Biochemist: The target is a PAP2 family phosphatase from Trebonia sp., or possibly one domain of it: MSALAEPHVAYPVLALAGVAAARRDGWWRAGAPCLAVAGGAVVRRRLSRLIARERPPAAVWLIEPEGFSLPSKHTTLAVLTAGATVRALGVRGGSLRAATLLAGAGIGASRVYLGVHWPTDVIAGWLFAEGWLRVTHG

The starting minibinder is: PSKKEKYKEIMKKLGRIAEDYTNLLDELEDSDDDDEKKELFEKIAEVLEEFFELVDEEEELPNQP

Computed backbone of the complex, before any changes:
């Protein structure tokens, strides 16, 4: 689950999903999953810096986080990667919804447990990623 | 109302917000009518405004969990 939030795992997976999309829908689809996720990651970072939300008190951190709290980076990337991957494989509807929900819930819960995010940071990351994927058809 | 009760209320509202947001995005994706799309965007904006009100309420709790 956390691997979907790491760029060095996420982008190879997205590249393979792009190949699958290209075989199904044409070569012009090959880069779409990577571009959708990369674009979302950039926008998330910009929004995070604009909002500049403080994290929970450092006394409760089980790990050392970087950057601002909202939207949760790991939750956002996990949802973006899972959603873009399964959409590229042709998955739609409830199965797509389940994939993004499970990725967000799993990664988001771990970030709250580690003490580095507020619950609303997790929800914001999921909301952003869902909206971004829908707008970009990712 | 205790802080624990306030957290429970916030969590309940977050669940409803997530559900409403998702349903509105589904409706938006399925819509072919520009007037319907405009109404859906306005409803989504209202849901997001409610979400950020909860973010503010969460920050106002003096002893965060």
């Amino acid at each position: 689950m956390s691997a979907l939030a790491e760029p060095h795992v996420a982008y190879p997976v997205l590249a393979l999903a792009g190949v699958a999309a290209a075989r199904r829908d044409g070569w012009w689809r090959a880069g779409a999953p990577c571009l959708a996720v990369a674009g979302g990651a950039v926008v998330r970072r910009r929004l995070s810096r604009l909002i500049a939300r403080e994290r929970p008190p450092a006394a409760v951190w089980l790990i050392e986080p970087e950057g601002f709290s909202l939207p949760s980076k790991h939750t956002t990337l996990a949802v973006l990667t899972a959603g873009a991957t399964v959409r590229a494989l042709g998955v739609r509807g409830g199965s797509l919804r389940a994939a993004t929900l499970l990725a967000g819930a799993g990664i988001g819960a771990s970030r709250v447990y580690l003490g580095v995010h507020w619950p609303t940071d997790v929800i914001a990351g999921w909301l952003f990623a869902e909206g971004w994927l829908r707008v970009t058809h990712g | 109302p205790s802080k624990k009760e306030k957290y429970k209320e916030i969590m309940k509202k977050l669940g409803r917000i997530a559900e409403d947001y998702t349903n509105l995005l589904d409706e938006l994706e399925d819509s072919d009518d520009d007037d319907e799309k405009k109404e859906l965007f306005e409803k989504i904006a209202e849901v997001l405004e409610e979400f950020f009100e909860l973010v503010d309420e969460e920050e106002e709790l003096p002893n965060q969990p």

Structural biologist: All the structures and binding outcomes here are computed, and none is measured.

Biochemist: What does the mutant Ala18Val + Val55Ala do?

Structural biologist: It is predicted to strengthen binding and becomes the best design so far. In the binder's first helix, Val18 keeps alanine's contact with target Trp126. In the second helix, Ala55 gives up valine's packing against target Arg53 and Leu70, stays on Thr120 and forms a backbone hydrogen bond to Arg53. A smaller side chain may let that helix settle closer, though either substitution could be responsible.

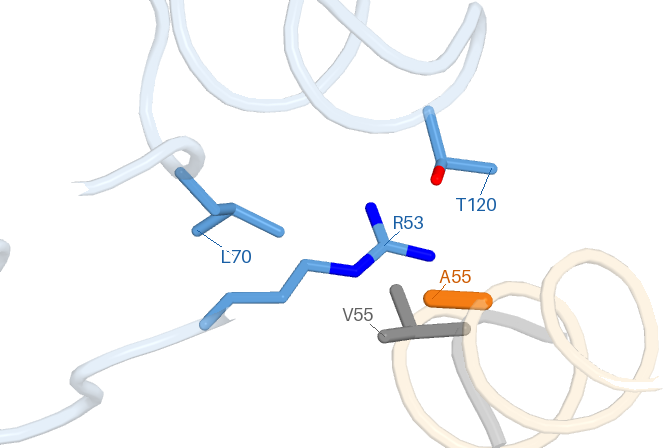
Val55Ala beside target Arg53, Leu70 and Thr120, with the old side chain gray, the new one orange and target residues blue. Dashes in these pictures mark polar contacts in a single prediction; only those that persist from model to model count as bonds in the text.

Biochemist: What about Glu58Asp, in the second helix?

Structural biologist: Compared with the best design so far, it is predicted to weaken binding. Aspartate keeps the hydrogen bonds to target Thr120 but loses the salt bridge to Arg53 and the packing on Trp118. The charge is unchanged, so glutamate's extra reach probably matters.

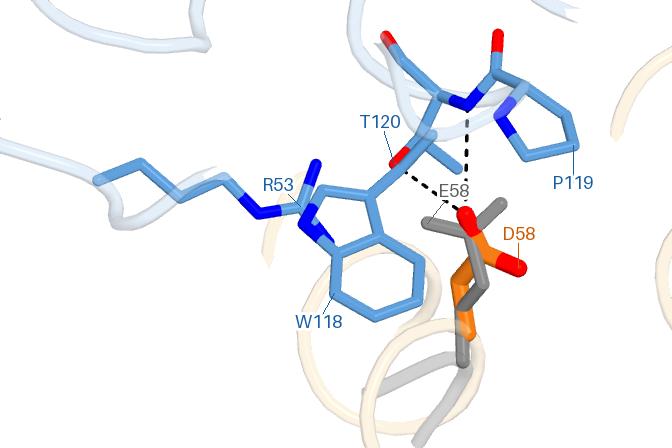
Glu58Asp with target Arg53, Trp118, Pro119 and Thr120.

Biochemist: And Glu29Lys + Glu59Leu?

Structural biologist: This pair is predicted to weaken binding. In the first helix, Lys29 touches target Gly138 instead of forming glutamate's salt bridge with Arg134. Leu59 still lies against target Arg53 and Trp118 but cannot form a salt bridge. Losing polar partners for these arginines is a plausible cost, though I cannot divide it between the substitutions.

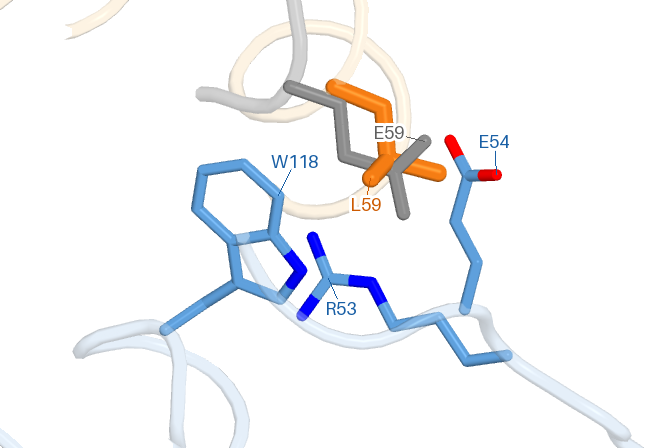
Glu59Leu with target Arg53, Glu54 and Trp118.

Biochemist: How does Glu29Asp + Ala55Glu fare?

Structural biologist: It is predicted to weaken binding, but the complex is too uncertain to read new contacts from. Aspartate might fall short of target Arg134, which Glu29 reaches, or glutamate might crowd the spot where Ala55 meets target Arg53 and Thr120. Both are guesses.

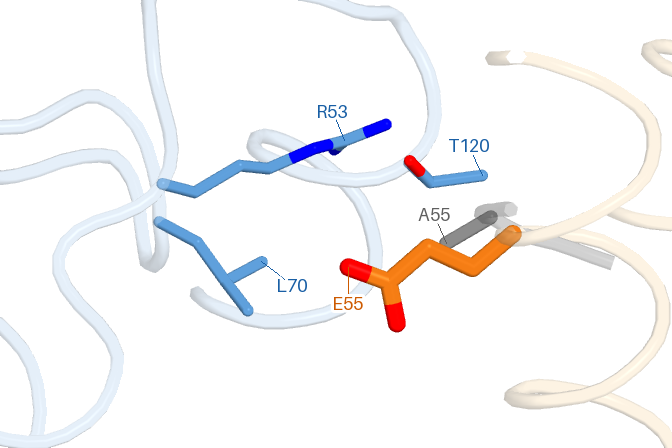
Ala55Glu with target Arg53, Leu70 and Thr120.

Biochemist: What happens with Phe51Asn, in the second helix?

Structural biologist: That is predicted to strengthen binding, giving a new best design so far. Phenylalanine packs against target Thr120, Ile123, Ala124 and Leu127. Asparagine touches only Thr120 and Ile123, but hydrogen bonds to the Thr120 backbone. Binder Ile17 and Leu48 now reach target Leu127, and binder Leu14 reaches Pro119, so removing the ring may let its neighbors close in.

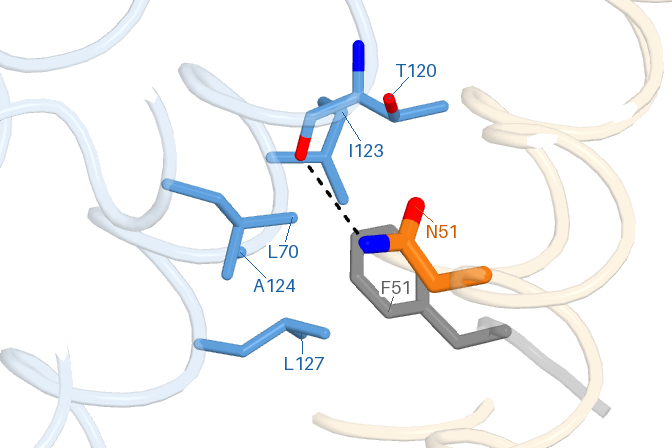
Phe51Asn with target Leu70, Thr120, Ile123, Ala124 and Leu127.

Biochemist: What about Leu25Trp + Glu59Asn?

Structural biologist: Together they are predicted to strengthen binding, and both are carried forward. In the first helix, Leu25 touches only target Arg134, whereas tryptophan also covers Gly131 and Val135. Glycine lacks a side chain, which may leave room for the broad ring. Asn59 loses contact with target Trp118 and trades the Arg53 salt bridge for a hydrogen bond. Neither substitution can be credited alone.

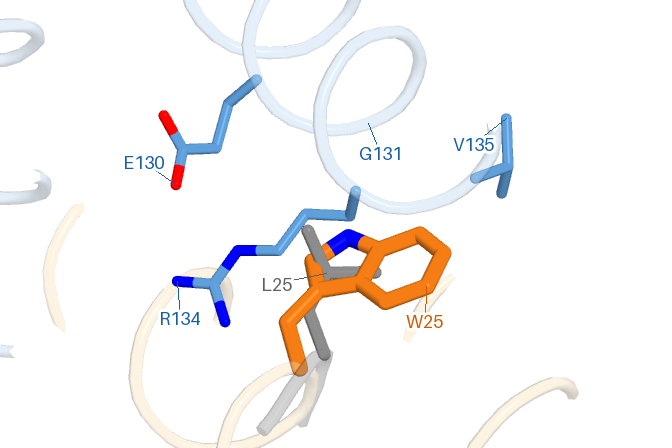
Leu25Trp with target Glu130, Gly131, Arg134 and Val135.

Biochemist: And Lys12Thr + Ser31Thr?

Structural biologist: Predicted binding stays about the same, so neither is kept. Position 12 is in the first helix and 31 is in the loop after it. Neither makes lasting contact with the target before or after, which fits the outcome.

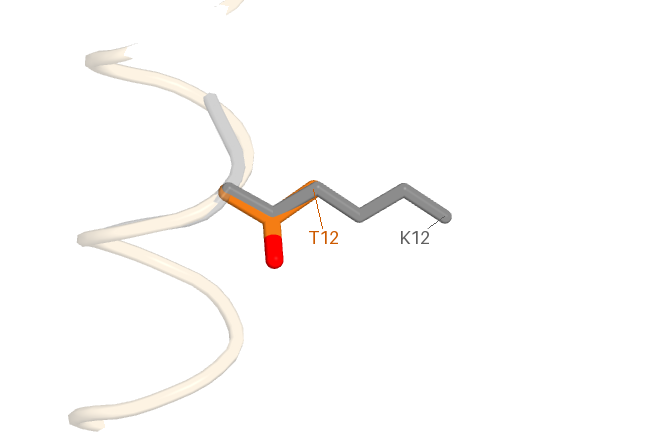
Lys12Thr, with no target residue close enough to draw.

Biochemist: What does Leu54Met + Gln64Val do?

Structural biologist: The mutant is predicted to weaken binding. Position 54, in the second helix, only grazes target Thr120 as either residue. In the binder's tail, Gln64 brushes target Val60, while its replacement has no stable contact. Such marginal contacts do not explain the result.

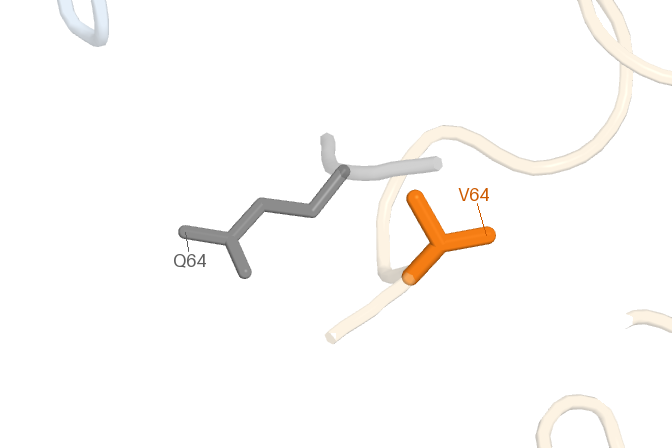
Gln64Val, with the old binder laid onto the new pose and no target residue close enough to draw.

Biochemist: How about Met11Leu, in the first helix?

Structural biologist: It is predicted to leave binding essentially unchanged, and Met11 stays. Both side chains rest on target Pro119, which seems to accept either of these similarly sized hydrophobic residues.

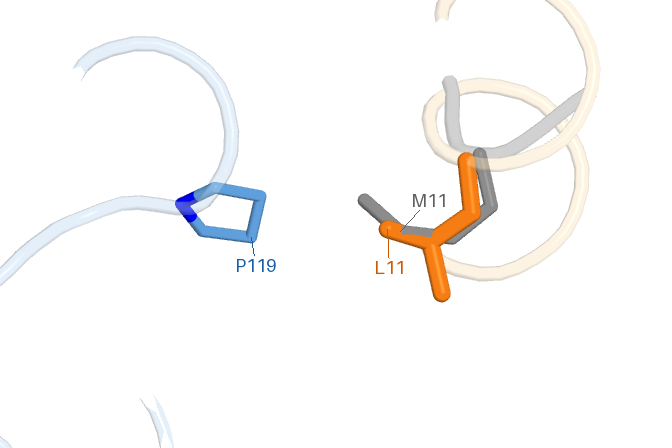
Met11Leu beside target Pro119.

Biochemist: What comes of Phe41Ile + Pro62Ala?

Structural biologist: This mutant is predicted to strengthen binding and becomes the best design so far. Position 41, in the second helix, makes no lasting target contact either way. At that helix's end, Ala62 packs against target Trp118, which proline does not. Alanine also suits a helix better, so it is the likelier contributor, but an effect of Ile41 within the binder remains possible.

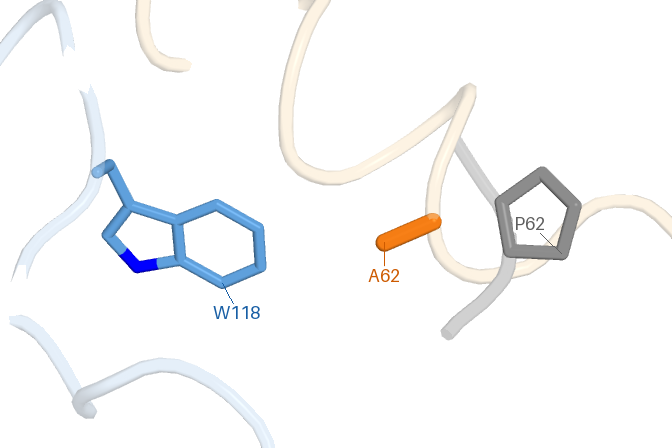
Pro62Ala beside target Trp118.

Biochemist: And Asn23Asp, in the first helix?

Structural biologist: No real change in binding is predicted, so it is not kept. Asparagine has no persistent target contact, while aspartate forms a salt bridge with target Arg97. Binder Asp26 already pairs with that arginine, so another acid may add little.

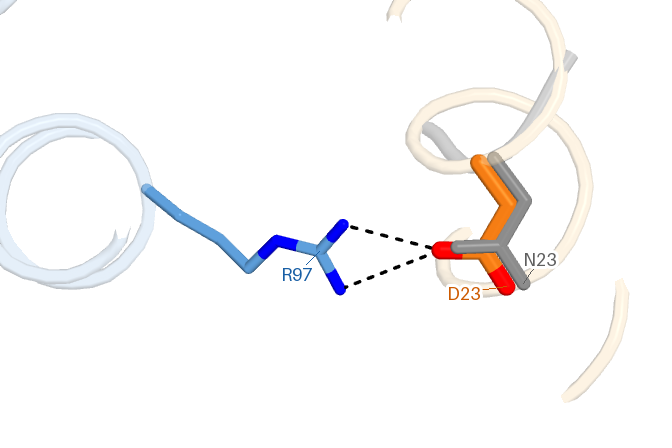
Asn23Asp beside target Arg97.

Biochemist: What about Phe52Ala + Leu54Phe?

Structural biologist: These second-helix substitutions are predicted to weaken binding. Phe52 packs against target Ile51 and Leu70, and alanine loses both. Phe54, like leucine, only skims target Thr120. Uncovering that hydrophobic patch is the most visible cost, though Phe54 may contribute.

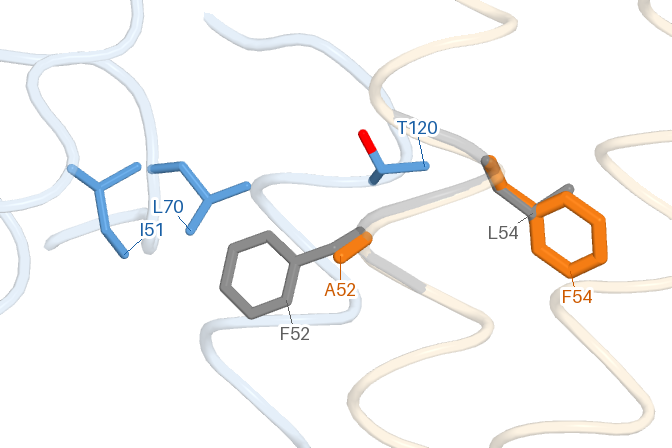
Phe52Ala + Leu54Phe with target Ile51, Leu70 and Thr120.

Biochemist: How does Leu14Phe + Asn51Phe fare?

Structural biologist: It is predicted to weaken binding greatly. In the first helix, Phe14 keeps leucine's contacts with target Thr120 and Ile123 but loses Pro119. Phe51 gains packing but gives up the hydrogen bond to the Thr120 backbone. Binder Met11, Ile17 and Val18 lose their contacts with target Pro119, Leu127 and Ile123, respectively, suggesting that the rings prop the surfaces apart.

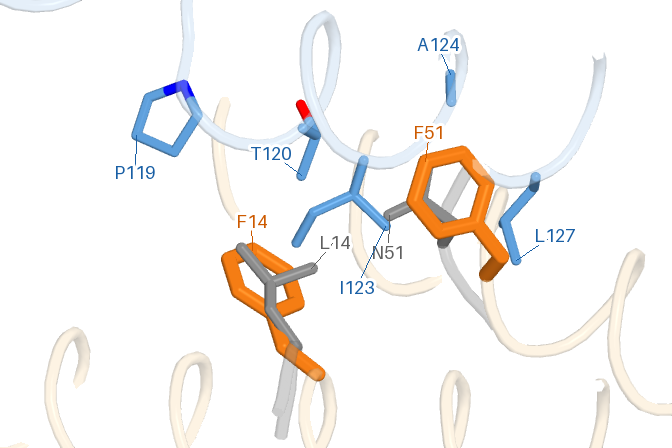
Leu14Phe + Asn51Phe with target Pro119, Thr120, Ile123, Ala124 and Leu127.

Biochemist: And Trp25Phe + Leu54Phe?

Structural biologist: That combination is predicted to weaken binding. Phe25 still covers target Gly131 and Arg134 but misses Val135, while position 54 again hardly meets Thr120. Tryptophan's larger ring may matter. However, every mutant replacing Leu54 is predicted to bind less well, so that substitution could share the cost.

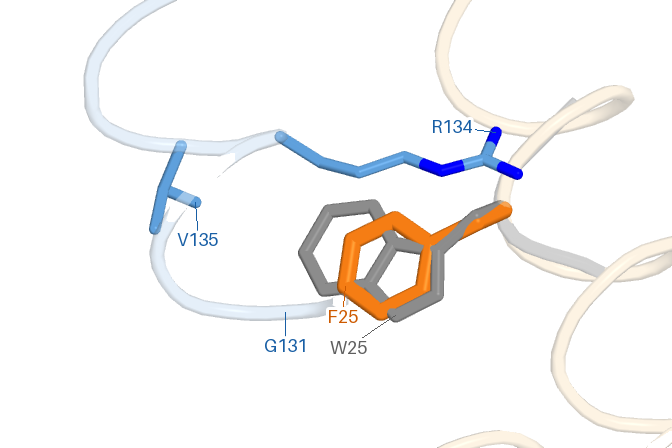
Trp25Phe with target Gly131, Arg134 and Val135.

Biochemist: What happens with Tyr7Val + Leu14Phe?

Structural biologist: It is predicted to weaken binding sharply. Position 7, early in the first helix, has no lasting target contact as either residue. Phe14 touches target Pro119, Thr120 and Ile123, as leucine does, but binder Met11 again loses Pro119 and Val18 loses Ile123. Those shared losses suggest that phenylalanine is too bulky at 14, although it never appears alone.

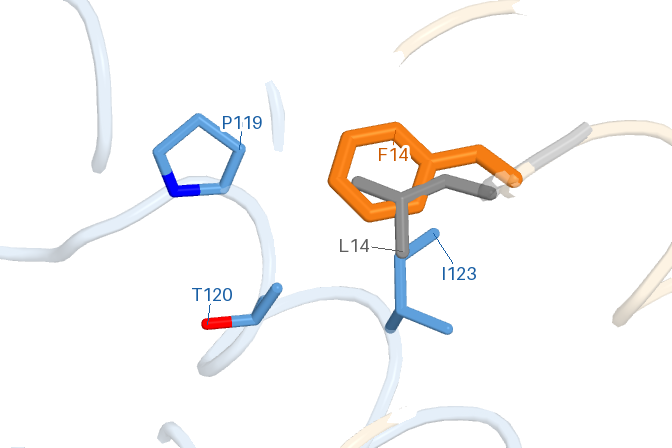
Leu14Phe with target Pro119, Thr120 and Ile123.

Biochemist: What about Val18Ala + Ala55Val?

Structural biologist: Restoring these starting residues is predicted to weaken binding. Ala18 keeps target Trp126 but loses Ile123, which Val18 reaches in the best design so far. Val55 packs on target Arg53 and Thr120 without the backbone hydrogen bond to Arg53. This agrees with the earlier, opposite swap, but still does not separate the positions.

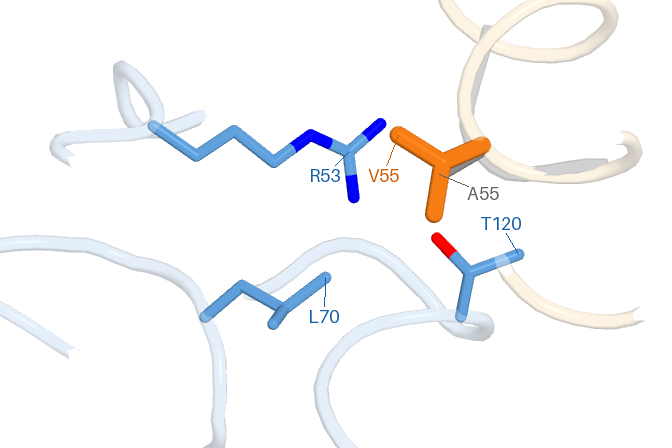
Ala55Val with target Arg53, Leu70 and Thr120.

Biochemist: Which design is best overall?

Structural biologist: The one carrying Ala18Val + Leu25Trp + Phe41Ile + Phe51Asn + Val55Ala + Glu59Asn + Pro62Ala. It is predicted to bind far more strongly than the starting design, with a confidently modelled interface.

Its sequence is: PSKKEKYKEIMKKLGRIVEDYTNLWDELEDSDDDDEKKELIEKIAEVLEENFELADEENELANQP

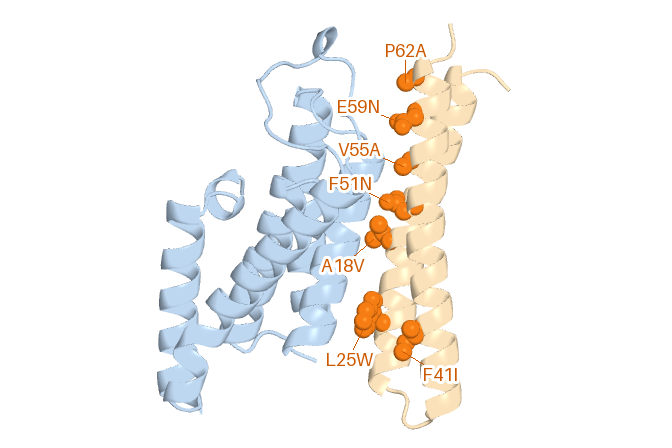
The whole final complex, with the target pale blue, the binder pale orange and side chains that differ from the start as orange spheres.

Biochemist: So what does this target want from a binder?

Structural biologist: The predictions favor closely fitting hydrophobic side chains along the target helix from Pro119 to Leu127, supplied by binder Met11 or Leu11, Leu14, Ile17, Val18, Tyr21 and Leu48. Favored designs also place large aromatics at the edges, with Trp25 over target Gly131, Arg134 and Val135, and Phe52 on target Ile51 and Leu70. Small alanines at binder positions 55 and 62 sit against target Thr120 and Trp118, respectively.

For polar contacts, the clearest predicted preferences are Asn51, bonding to the target's Thr120 backbone, and Glu58, long enough to span Thr120 and Arg53. Binder Asn59 also bonds to Arg53, while Asp26 and Glu29 supply negative charge for the target's Arg97 and Arg134 patch.

The predictions argue against phenylalanine at binder position 51 and against shortening Glu58. On evidence from paired substitutions only, they also disfavor extra bulk at 14 or 55, smaller residues at 25 or 52, and replacing Glu29 or Leu54.